The starting design is an antibody Fv directed at a UPF0033 domain-containing protein from Methanomicrobiales.

Target: MHADRYVDCKGSFCQAPMFMLKDGMDPLERGSILKVDVDAEATKEDVKVWAKRMGHEVVETEKASGVTTFYIRKAGT

Starting design: VH: QVQLQQSGAELVRPGTSVKISCKASGYDFKRYYIGWVKQRPGHGLEWIGDIYPDFDFTNYNEKFKGKATLTADTSSSTAYMQLSSLTSEDSAVYFCATGYHHFDYWGQGTTLTVSS VL: DIQMTQSSSSFSVSLGDRTTITCKASEDIRNRLAWFQQKPGNAPRLLISGASTLQTGVPSRFSGSGSGKDYTLSITSLQTEDVATYYCQQTVSRPLTFGGGTKLEIK

The two are predicted to dock like this:
């Protein structure tokens, strides 16, 4: 799937993933896609909560080799 | 300097509730998780749960669901833990902690004694 | 839940000696491991994050190593101020579980 920006949240549990997600999404235009890789269950939970709370849409999720990849569309409003 | 100041020791009766506060200063309170940890003599450290104040997003150890309720007030930079239906098993020292690595900075601890 | 096991509950060690404290996870935690030092009456103090990253202000005689499920805290040239209980903690999956602790004493 196409993505406009990538955030590597593998191994990043202690770095407060919420800040990394906000930093990745802020420069994007509405409707753009942020790709996020995670490999910890706690971080997967944070990504899902963050997307829902910000009103963004997880449009695709992929899993391979212990890594979960989220594709998140930036909300228009 | 980052500081977490917890409320004072509590002596309470079984079946009641208590609310422990953790007032933060010296950093951006809403941008970091506040974690809570229980320590009983001889039982080591138990992770109770955490809260992300900006979203009021909480996570609980299943063992403490129904026992502990975590809240935060961003206007006063204060996190709270309420413990309900108290028993002698709840007698412990309780810590709050925060920071970039979740547990970089700790409160001084709050001793709770549940006594009939 | 990920279980964290510290196989020794206490050690007696001579001043100046090298000592190691072990921590075993029930599953691969990919180096998301912290070590804490706690002295009686005090809150725990973060020593090491990410299995091997020494925190600011922690003496260089402390080091962390390991991978997968098996992790080690090492203290070279043990000092009197190192008498404490040491806890490991995994930070990969909630609940963020601690090991049972290892008390270090001087012979």
């Amino acid at each position: 799937m196409h993505a406009d920006r990538y955030v590597d949240c593998k191994g990043s549990f202690c770095q407060a993933p919420m800040f990394m997600l906000k930093d990745g999404m802020d420069p994007l235009e509405r409707g753009s896609i942020l790709k996020v890789d995670v490999d910890a269950e706690a971080t997967k939970e944070d990504v899902k909560v963050w997307a829902k709370r910000m009103g963004h849409e997880v449009v695709e999720t992929e899993k391979a080799s212990g890594v979960t990849t989220f594709y998140i569309r930036k909300a228009g409003t | 300097q980052v500081q977490l100041q917890q409320s004072g020791a509590e002596l309470v009766r079984p079946g009641t509730s208590v609310k422990i506060s953790c007032k933060a200063s010296g950093y951006d309170f809403k941008r970091y998780y506040i974690g809570w940890v229980k320590q009983r003599p001889g039982h080591g450290l138990e992770w109770i749960g955490d809260i992300y104040p900006d979203f009021d997003f909480t996570n609980y150890n299943e063992k403490f669901k129904g026992k502990a309720t975590l809240t935060a007030d961003t206007s006063s930079s204060t996190a709270y833990m309420q413990l309900s239906s108290l028993t002698s098993e709840d007698s412990a020292v309780y810590f709050c902690a925060t920071g970039y690595h979740h547990f970089d900075y700790w409160g001084q601890g709050t001793t709770l004694t549940v006594s009939s | 839940d990920i279980q964290m096991t510290q196989s020794s509950s206490s050690f007696s060690v001579s001043l100046g000696d090298r000592t190691t404290i072990t921590c075993k996870a029930s599953e691969d935690i990919r180096n998301r491991l912290a070590w804490f030092q706690q002295k009686p009456g005090n809150a725990p103090r973060l020593l090491i994050s990410g299995a091997s990253t020494l925190q600011t202000g922690v003496p260089s005689r402390f080091s962390g190593s390991g991978s997968g499920k098996d992790y080690t805290l090492s203290i070279t040239s043990l000092q009197t101020e190192d008498v404490a209980t040491y806890y490991c903690q995994q930070t990969v999956s909630r609940p963020l579980t601690f090991g049972g602790g290892t008390k270090l004493e001087i012979k």

All structures and binding effects described here are computed and would need experimental confirmation. Numbering is sequential along each chain, and residues labelled heavy or light belong to the antibody.

The heavy chain lies against the target's helices. Heavy Tyr52, Phe55 and Phe57 cover a largely hydrophobic patch of target Met18, Val49, Trp50 and Arg53. Heavy Tyr33 hydrogen-bonds to target Asp46, while heavy Arg31 and Tyr100 meet target Phe19 and Gln15, respectively. The light chain faces acidic residues: light Arg30 and Arg32 form salt bridges with target Asp39, and light Arg94 with target Glu45 and Asp46. Light Val92 rests on target Ala40.

Each variant is compared with the parent sequence, the best design up to that point.

## Variant 1: heavy 31 and 57

With threonine in place of heavy Arg31 and isoleucine in place of heavy Phe57, predicted binding is far weaker than for the parent sequence. The original side chains, in CDR-H1 and CDR-H2, contact target Phe19, Met18 and Val49. Smaller ones may cover this greasy surface poorly, but the variant cannot be placed reliably, so its contacts are unknown.

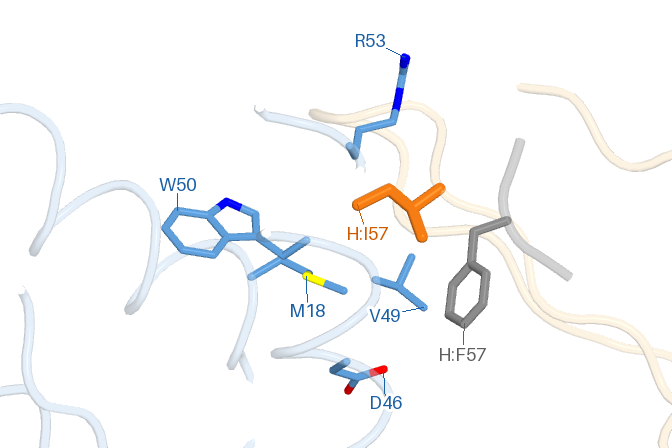
Isoleucine in place of heavy Phe57 near target Met18 and Val49, with the old side chain gray, the new one orange and target residues blue. Dashes in these pictures mark polar contacts in a single prediction; the text counts only contacts that most of the models share.

## Variant 2: light 32

The binder carrying tyrosine in place of light Arg32 is predicted to outperform the parent sequence. In CDR-L1, arginine touches target Gly11 and forms a salt bridge with Asp39. Tyrosine hydrogen-bonds to both Asp39 and the Gly11 backbone, and its ring extends contact to target Ser12 and Ala40. This closer fit to the loops appears to outweigh the lost charge pair. The variant becomes the parent sequence.

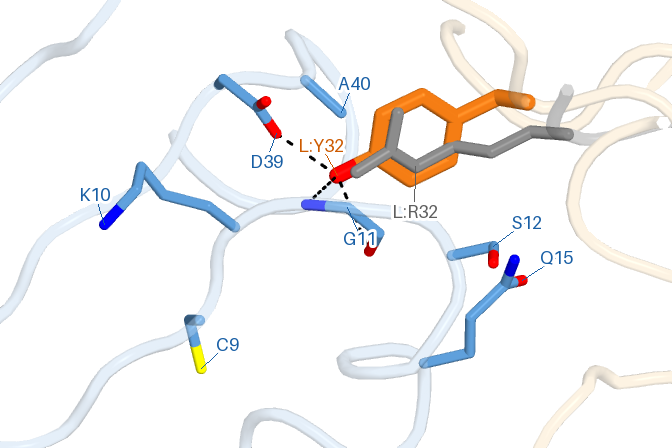
Tyrosine in place of light Arg32, with target Gly11, Ser12, Asp39 and Ala40.

## Variant 3: heavy 57 and light 92

Introducing isoleucine in place of heavy Phe57 and leucine in place of light Val92 is expected to weaken binding greatly. Isoleucine still meets target Met18 and Val49. Leucine, in CDR-L3, preserves the contact with target Ala40 and the backbone hydrogen bonds to Glu41 and Ala42. Heavy Phe55 loses target Met18, but that hardly explains so large a decline.

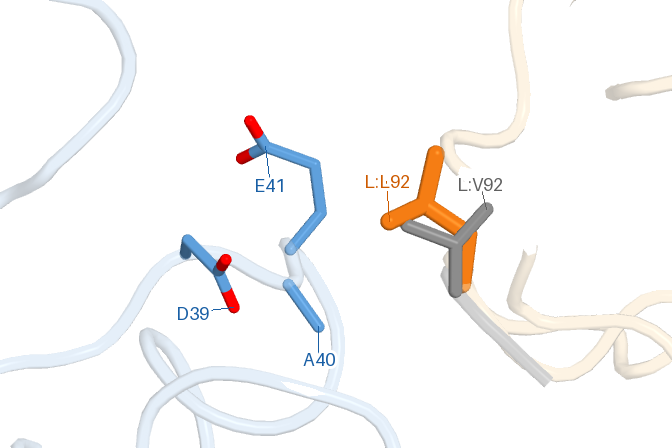
Leucine in place of light Val92, beside target Asp39, Ala40 and Glu41.

## Variant 4: heavy 57 and 100

The binder with tryptophan in place of heavy Phe57 and lysine in place of heavy Tyr100 falls far short of the parent sequence in predicted binding. In the parent, Tyr100 of CDR-H3 touches target Ala16 and hydrogen-bonds to the Phe13 backbone. Lysine might fit there poorly, or tryptophan might crowd target Met18 and Val49; no dependable pose emerges to distinguish these possibilities.

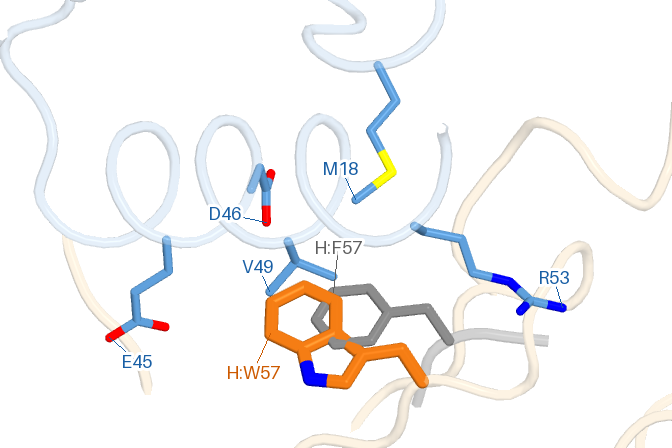
Tryptophan in place of heavy Phe57, near target Met18, Asp46 and Val49.

## Variant 5: heavy 32 and 33

With methionine in place of heavy Tyr32 and arginine in place of heavy Tyr33, computed affinity comes out far behind the parent sequence. Methionine loses the contact with target Ala16. Arginine bonds to the target Gln15 backbone, abandoning Met18 and Asp46. Heavy Tyr52 picks up Asp46 and heavy His102 bonds to Gln15, but heavy Tyr100 loses its backbone bond to target Phe13. The new polar contacts apparently cannot replace the two CDR-H1 rings.

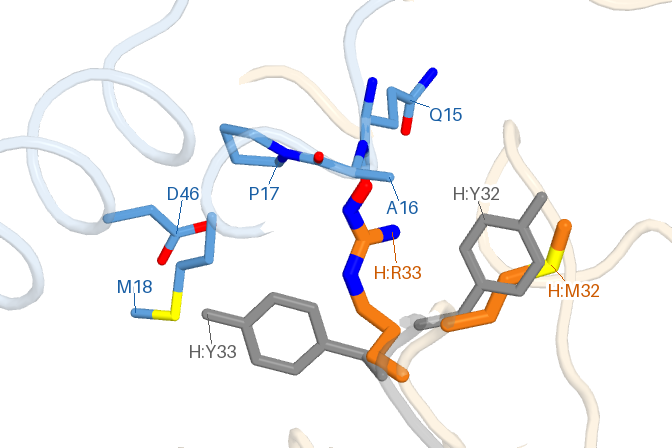
Methionine and arginine in place of heavy Tyr32 and Tyr33, with target Gln15, Ala16, Met18 and Asp46.

## Variant 6: heavy 102 and light 93

With tyrosine in place of heavy His102 and tryptophan in place of light Ser93, predicted binding is roughly equivalent to that of the parent sequence. The antibody adopts a different pose. Heavy 102 moves from target Gln15 to Ala16 and Phe19. Light 93, which only grazed target Glu41 and Ala42, now covers Met18, Trp50, Arg53 and Met54. Tryptophan suits that patch chemically, but the rearrangement brings no clear gain, and the parent stays.

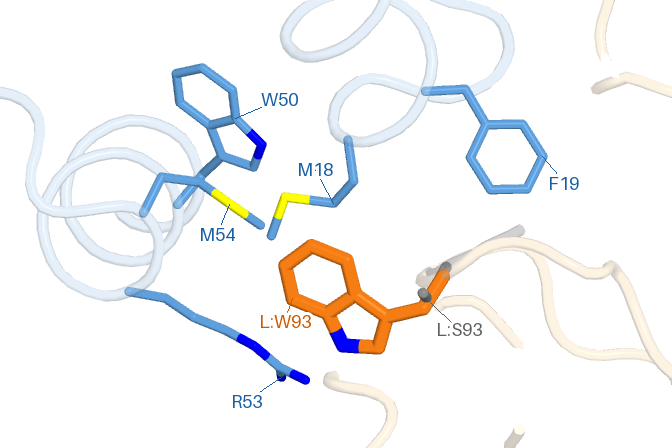
Tryptophan in place of light Ser93 near target Met18, Trp50, Arg53 and Met54, with the old binder laid onto the new pose.

## Variant 7: heavy 57 and light 53

The binder carrying tyrosine in place of heavy Phe57 and serine in place of light Thr53 outperforms the parent sequence in modelled binding. Tyrosine retains target Met18 and Val49 and adds a hydrogen bond to Asp46. Neither residue at light 53, in CDR-L2, engages the target steadily. The added hydroxyl is a plausible cause, although it is not tested alone. Both mutations are carried forward.

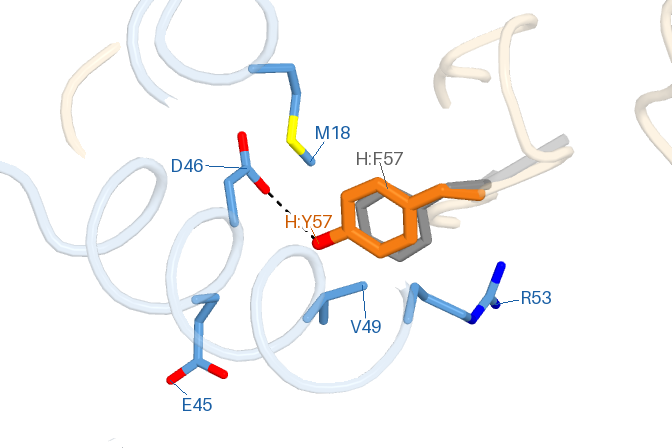
Tyrosine in place of heavy Phe57, with target Met18, Asp46 and Val49.

## Variant 8: heavy 57 and light 50

Introducing arginine in place of heavy Tyr57 and glutamate in place of light Gly50 is expected to make binding much weaker. Arginine forms a salt bridge with target Asp46 and keeps Val49 but loses Met18. Glutamate hydrogen-bonds to the backbone of target Ser12, which glycine only brushes. The lost ring, or the cost of stripping water from new charges, may outweigh these gains.

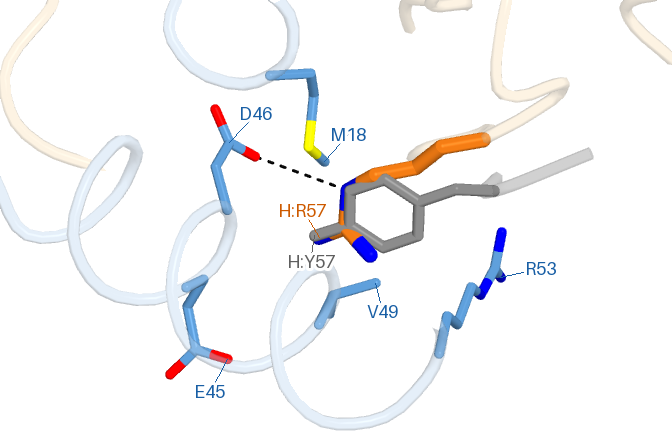
Arginine in place of heavy Tyr57, with target Met18, Asp46 and Val49.

## Variant 9: heavy 100 and light 94

The binder with lysine in place of heavy Tyr100 and leucine in place of light Arg94 is predicted to underperform the parent sequence by a wide margin. The mutations remove a ring lying against target Phe13 and Ala16 and a CDR-L3 salt bridge to Asp46. As in the earlier variant with this lysine, the pose is too uncertain to interpret.

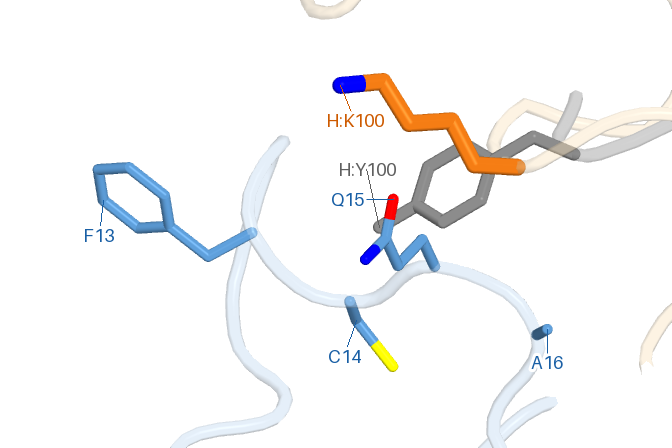
Lysine in place of heavy Tyr100, near target Phe13, Gln15 and Ala16.

## Variant 10: light 32 and 94

With leucine in place of light Tyr32 and tyrosine in place of light Arg94, computed affinity comes out well behind the parent sequence. Leucine keeps only target Gly11, losing Ser12, Gln15, Asp39, Ala40 and the hydrogen bonds. The new tyrosine touches target Ala42 and trades the Asp46 salt bridge for a hydrogen bond. Light Arg30 shifts from a backbone bond to a salt bridge at target Asp39, apparently too little compensation.

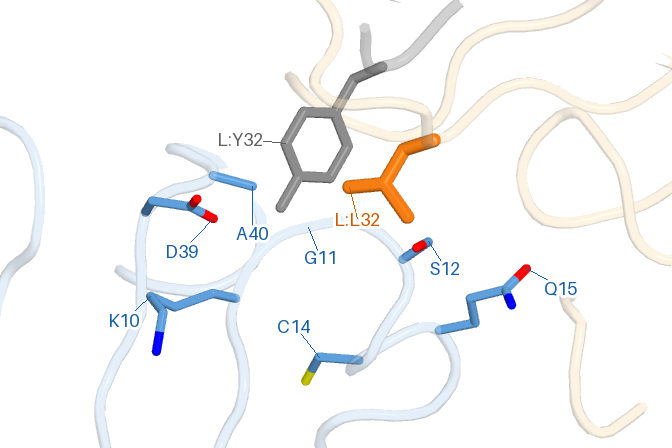
Leucine in place of light Tyr32, with target Gly11, Ser12, Asp39 and Ala40.

## Variant 11: light 32 and 93

With leucine in place of light Tyr32 and asparagine in place of light Ser93, predicted binding is weaker than for the parent sequence. Leucine again reaches only target Gly11. Asparagine gains contact with target Glu41, and heavy His102 bonds to the Gln15 backbone. The decline is smaller than in variant 10, suggesting that light Arg94 is worth keeping, although asparagine may also help.

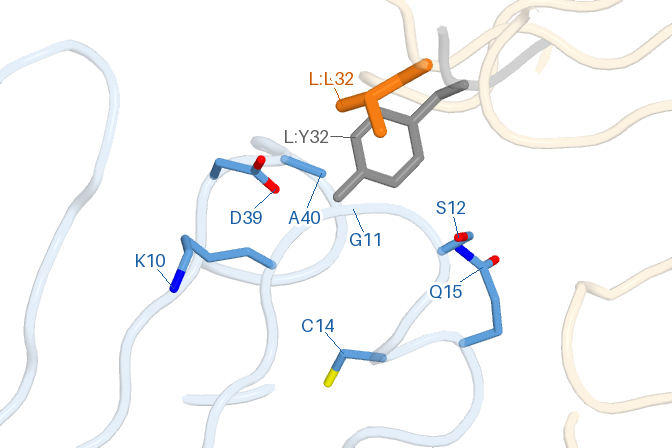
Leucine in place of light Tyr32, near target Gly11, Gln15 and Asp39.

## Variant 12: heavy 55 and light 92

The binder carrying isoleucine in place of heavy Phe55 and tyrosine in place of light Val92 is predicted to outperform the parent sequence. Isoleucine gives up target Met18 and Met54 but retains Trp50 and Arg53, including a backbone-mediated hydrogen bond. Tyrosine preserves the backbone pairing and extends side-chain contact from target Ala40 to Glu41. Light Arg30 exchanges its backbone bond to target Asp39 for a salt bridge. Credit cannot be divided between the mutations, and both are retained.

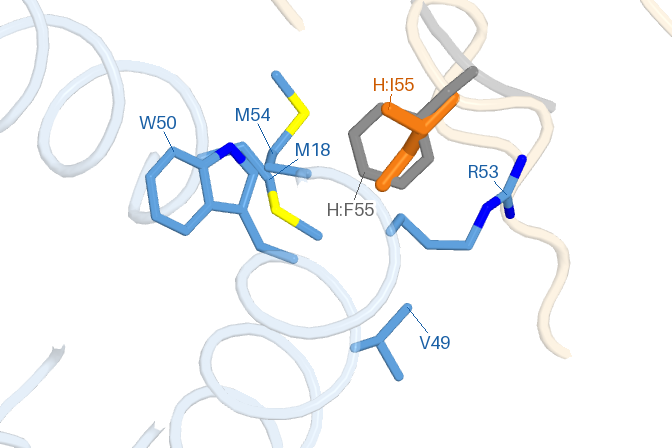
Isoleucine in place of heavy Phe55, with target Met18, Trp50, Arg53 and Met54.

## Variant 13: heavy 57 and light 32

Introducing phenylalanine in place of both heavy Tyr57 and light Tyr32 is expected to weaken binding. The rings keep most of their contacts, but the hydrogen bonds to target Asp46, Asp39 and the Gly11 backbone disappear. Heavy Tyr100 gains target Phe13, while light Arg30 loses close contact with Asp39. Because only the hydroxyls are removed, the result supports their joint value.

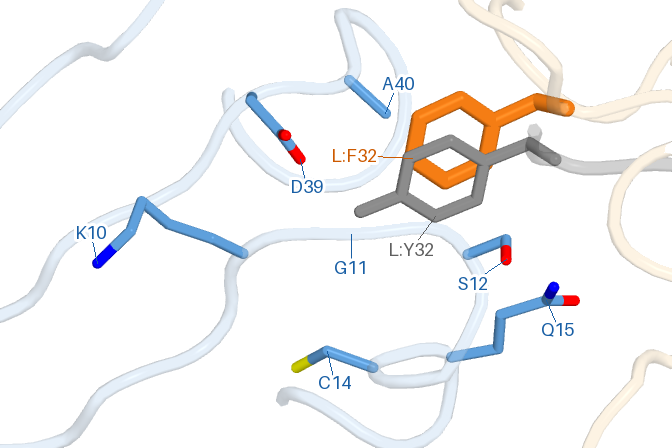
Phenylalanine in place of light Tyr32, with target Gly11, Ser12, Asp39 and Ala40.

## Variant 14: heavy 30 and 104

The binder with threonine in place of heavy Lys30 and alanine in place of heavy Asp104 is predicted to outbind the parent sequence. Neither position, in CDR-H1 and CDR-H3 respectively, contacts the target consistently before or after. Heavy Tyr100 even loses target Ala16, and light Arg30 lies less snugly against Asp39. The contacts do not explain the gain. This variant becomes the parent sequence.

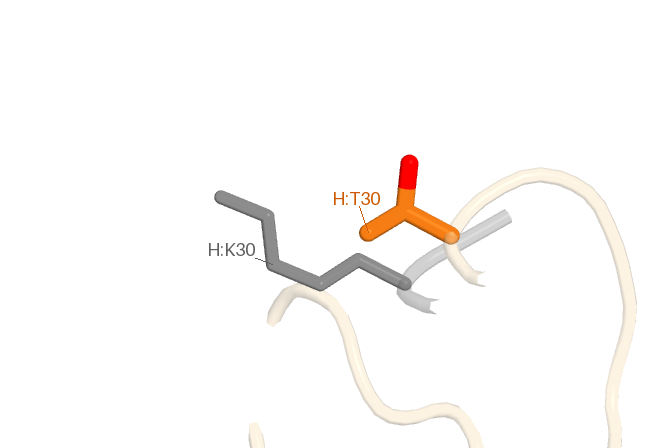
Threonine in place of heavy Lys30, with no target residue near enough to draw.

## Variant 15: heavy 100 and light 93

With isoleucine in place of heavy Tyr100 and arginine in place of light Ser93, computed affinity comes out about even with the parent sequence, which is kept. Isoleucine meets target Gln15 as tyrosine does, suggesting that a ring is dispensable here. Arginine rests against target Glu41 more closely than serine but forms no salt bridge.

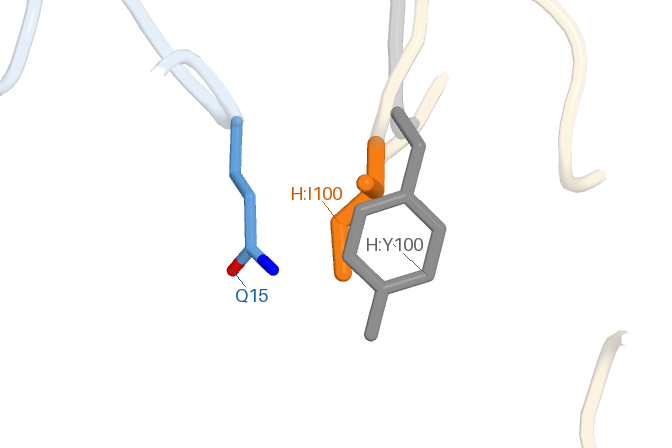
Isoleucine in place of heavy Tyr100, beside target Gln15.

## Variant 16: heavy 32 and 55

With threonine in place of both heavy Tyr32 and heavy Ile55, predicted binding is far weaker than for the parent sequence. Heavy 32 loses target Ala16, and heavy 55 keeps only its backbone-mediated bond to Arg53, leaving Trp50. The pose shifts, and heavy Tyr33 loses close contact with target Asp46. Small, polar threonine probably offers too little hydrophobic surface at one or both sites.

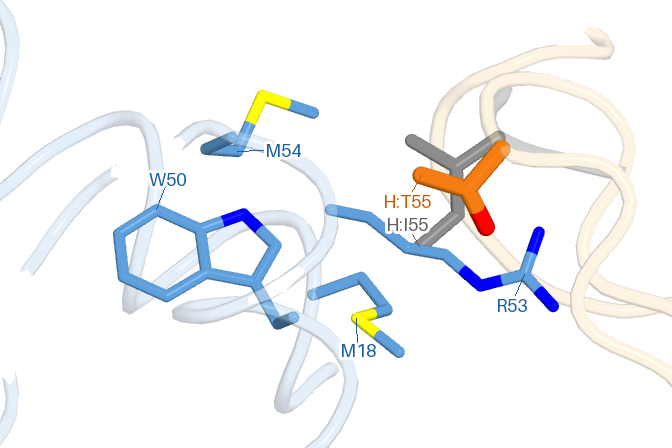
Threonine in place of heavy Ile55, near target Trp50 and Arg53.

## Variant 17: heavy 31 and light 92

The binder carrying serine in place of heavy Arg31 and glutamate in place of light Tyr92 underperforms the parent sequence in modelled binding. Serine still touches target Phe19. Glutamate keeps the backbone pairing and adds a bond to the target Glu41 backbone, but sits near that residue's negative charge, where repulsion is likely. Heavy Tyr33 also loosens from target Pro17 and Asp46, while heavy Tyr100 gains Pro17 and heavy Asp56 bonds to Arg53.

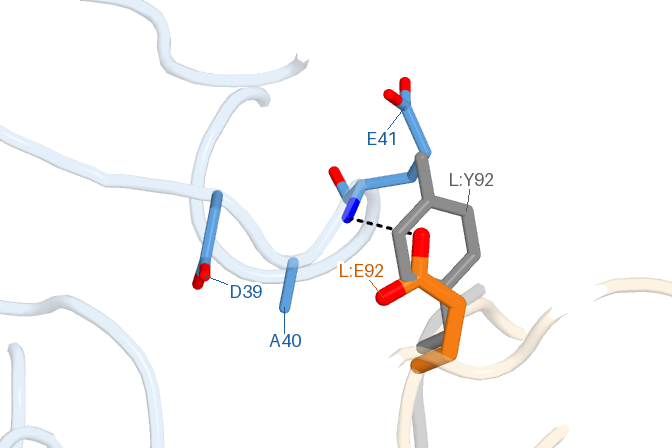
Glutamate in place of light Tyr92, beside target Asp39, Ala40 and Glu41.

## Variant 18: light 30 and 94

Introducing tyrosine in place of light Arg30 and histidine in place of light Arg94 is expected to weaken binding sharply. The arginines form salt bridges with target Asp39 and Asp46 and touch Gly66 and Ala42. Largely neutral replacements would forfeit that charge pairing, although the variant yields no trustworthy pose to confirm this.

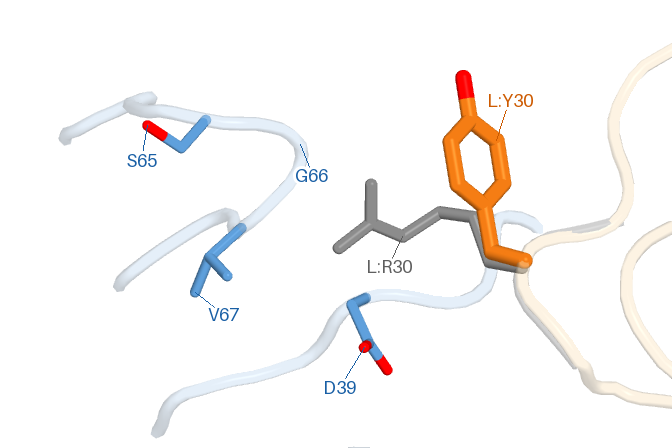
Tyrosine in place of light Arg30 near target Asp39 and Gly66, with the variant laid onto the earlier design's pose.

## The resulting design

The best design is variant 14, which has a confidently modelled interface and is predicted to bind far better than the start. It carries heavy Thr30, Ile55, Tyr57 and Ala104, and light Tyr32, Ser53 and Tyr92.

Final design: VH: QVQLQQSGAELVRPGTSVKISCKASGYDFTRYYIGWVKQRPGHGLEWIGDIYPDIDYTNYNEKFKGKATLTADTSSSTAYMQLSSLTSEDSAVYFCATGYHHFAYWGQGTTLTVSS VL: DIQMTQSSSSFSVSLGDRTTITCKASEDIRNYLAWFQQKPGNAPRLLISGASSLQTGVPSRFSGSGSGKDYTLSITSLQTEDVATYYCQQTYSRPLTFGGGTKLEIK

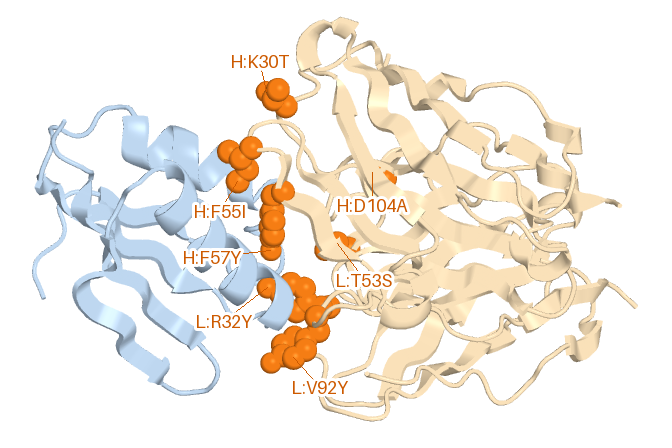
The final complex, with the target pale blue, the binder pale orange and side chains that differ from the start as orange spheres.

## What the predictions favor

The predictions favor tyrosines that cover target surface while hydrogen-bonding to an aspartate: light 32 at target Asp39 and the Gly11 loop, and heavy 33 and 57 at target Met18 and Asp46. Only light Tyr32 is supported by a single mutation; the other preferences are inferred from pairs.

Arginines at light 30 and 94 suit the same aspartates, but arginine is not favored over tyrosine at the three ring positions. The models also favor a hydrophobic residue such as isoleucine at heavy 55 against target Trp50, tyrosine at heavy 32 against Ala16, and tyrosine at light 92, whose backbone pairs with target Glu41 and Ala42. Light 93 appears tolerant, and heavy 100 accepts tyrosine or isoleucine.

The changes to avoid, on these predictions, are removing the hydroxyls of heavy Tyr57 and light Tyr32, replacing light Arg94 with a neutral residue, and introducing lysine at heavy 100, small polar residues at heavy 32 and 55, or a negative charge beside target Glu41.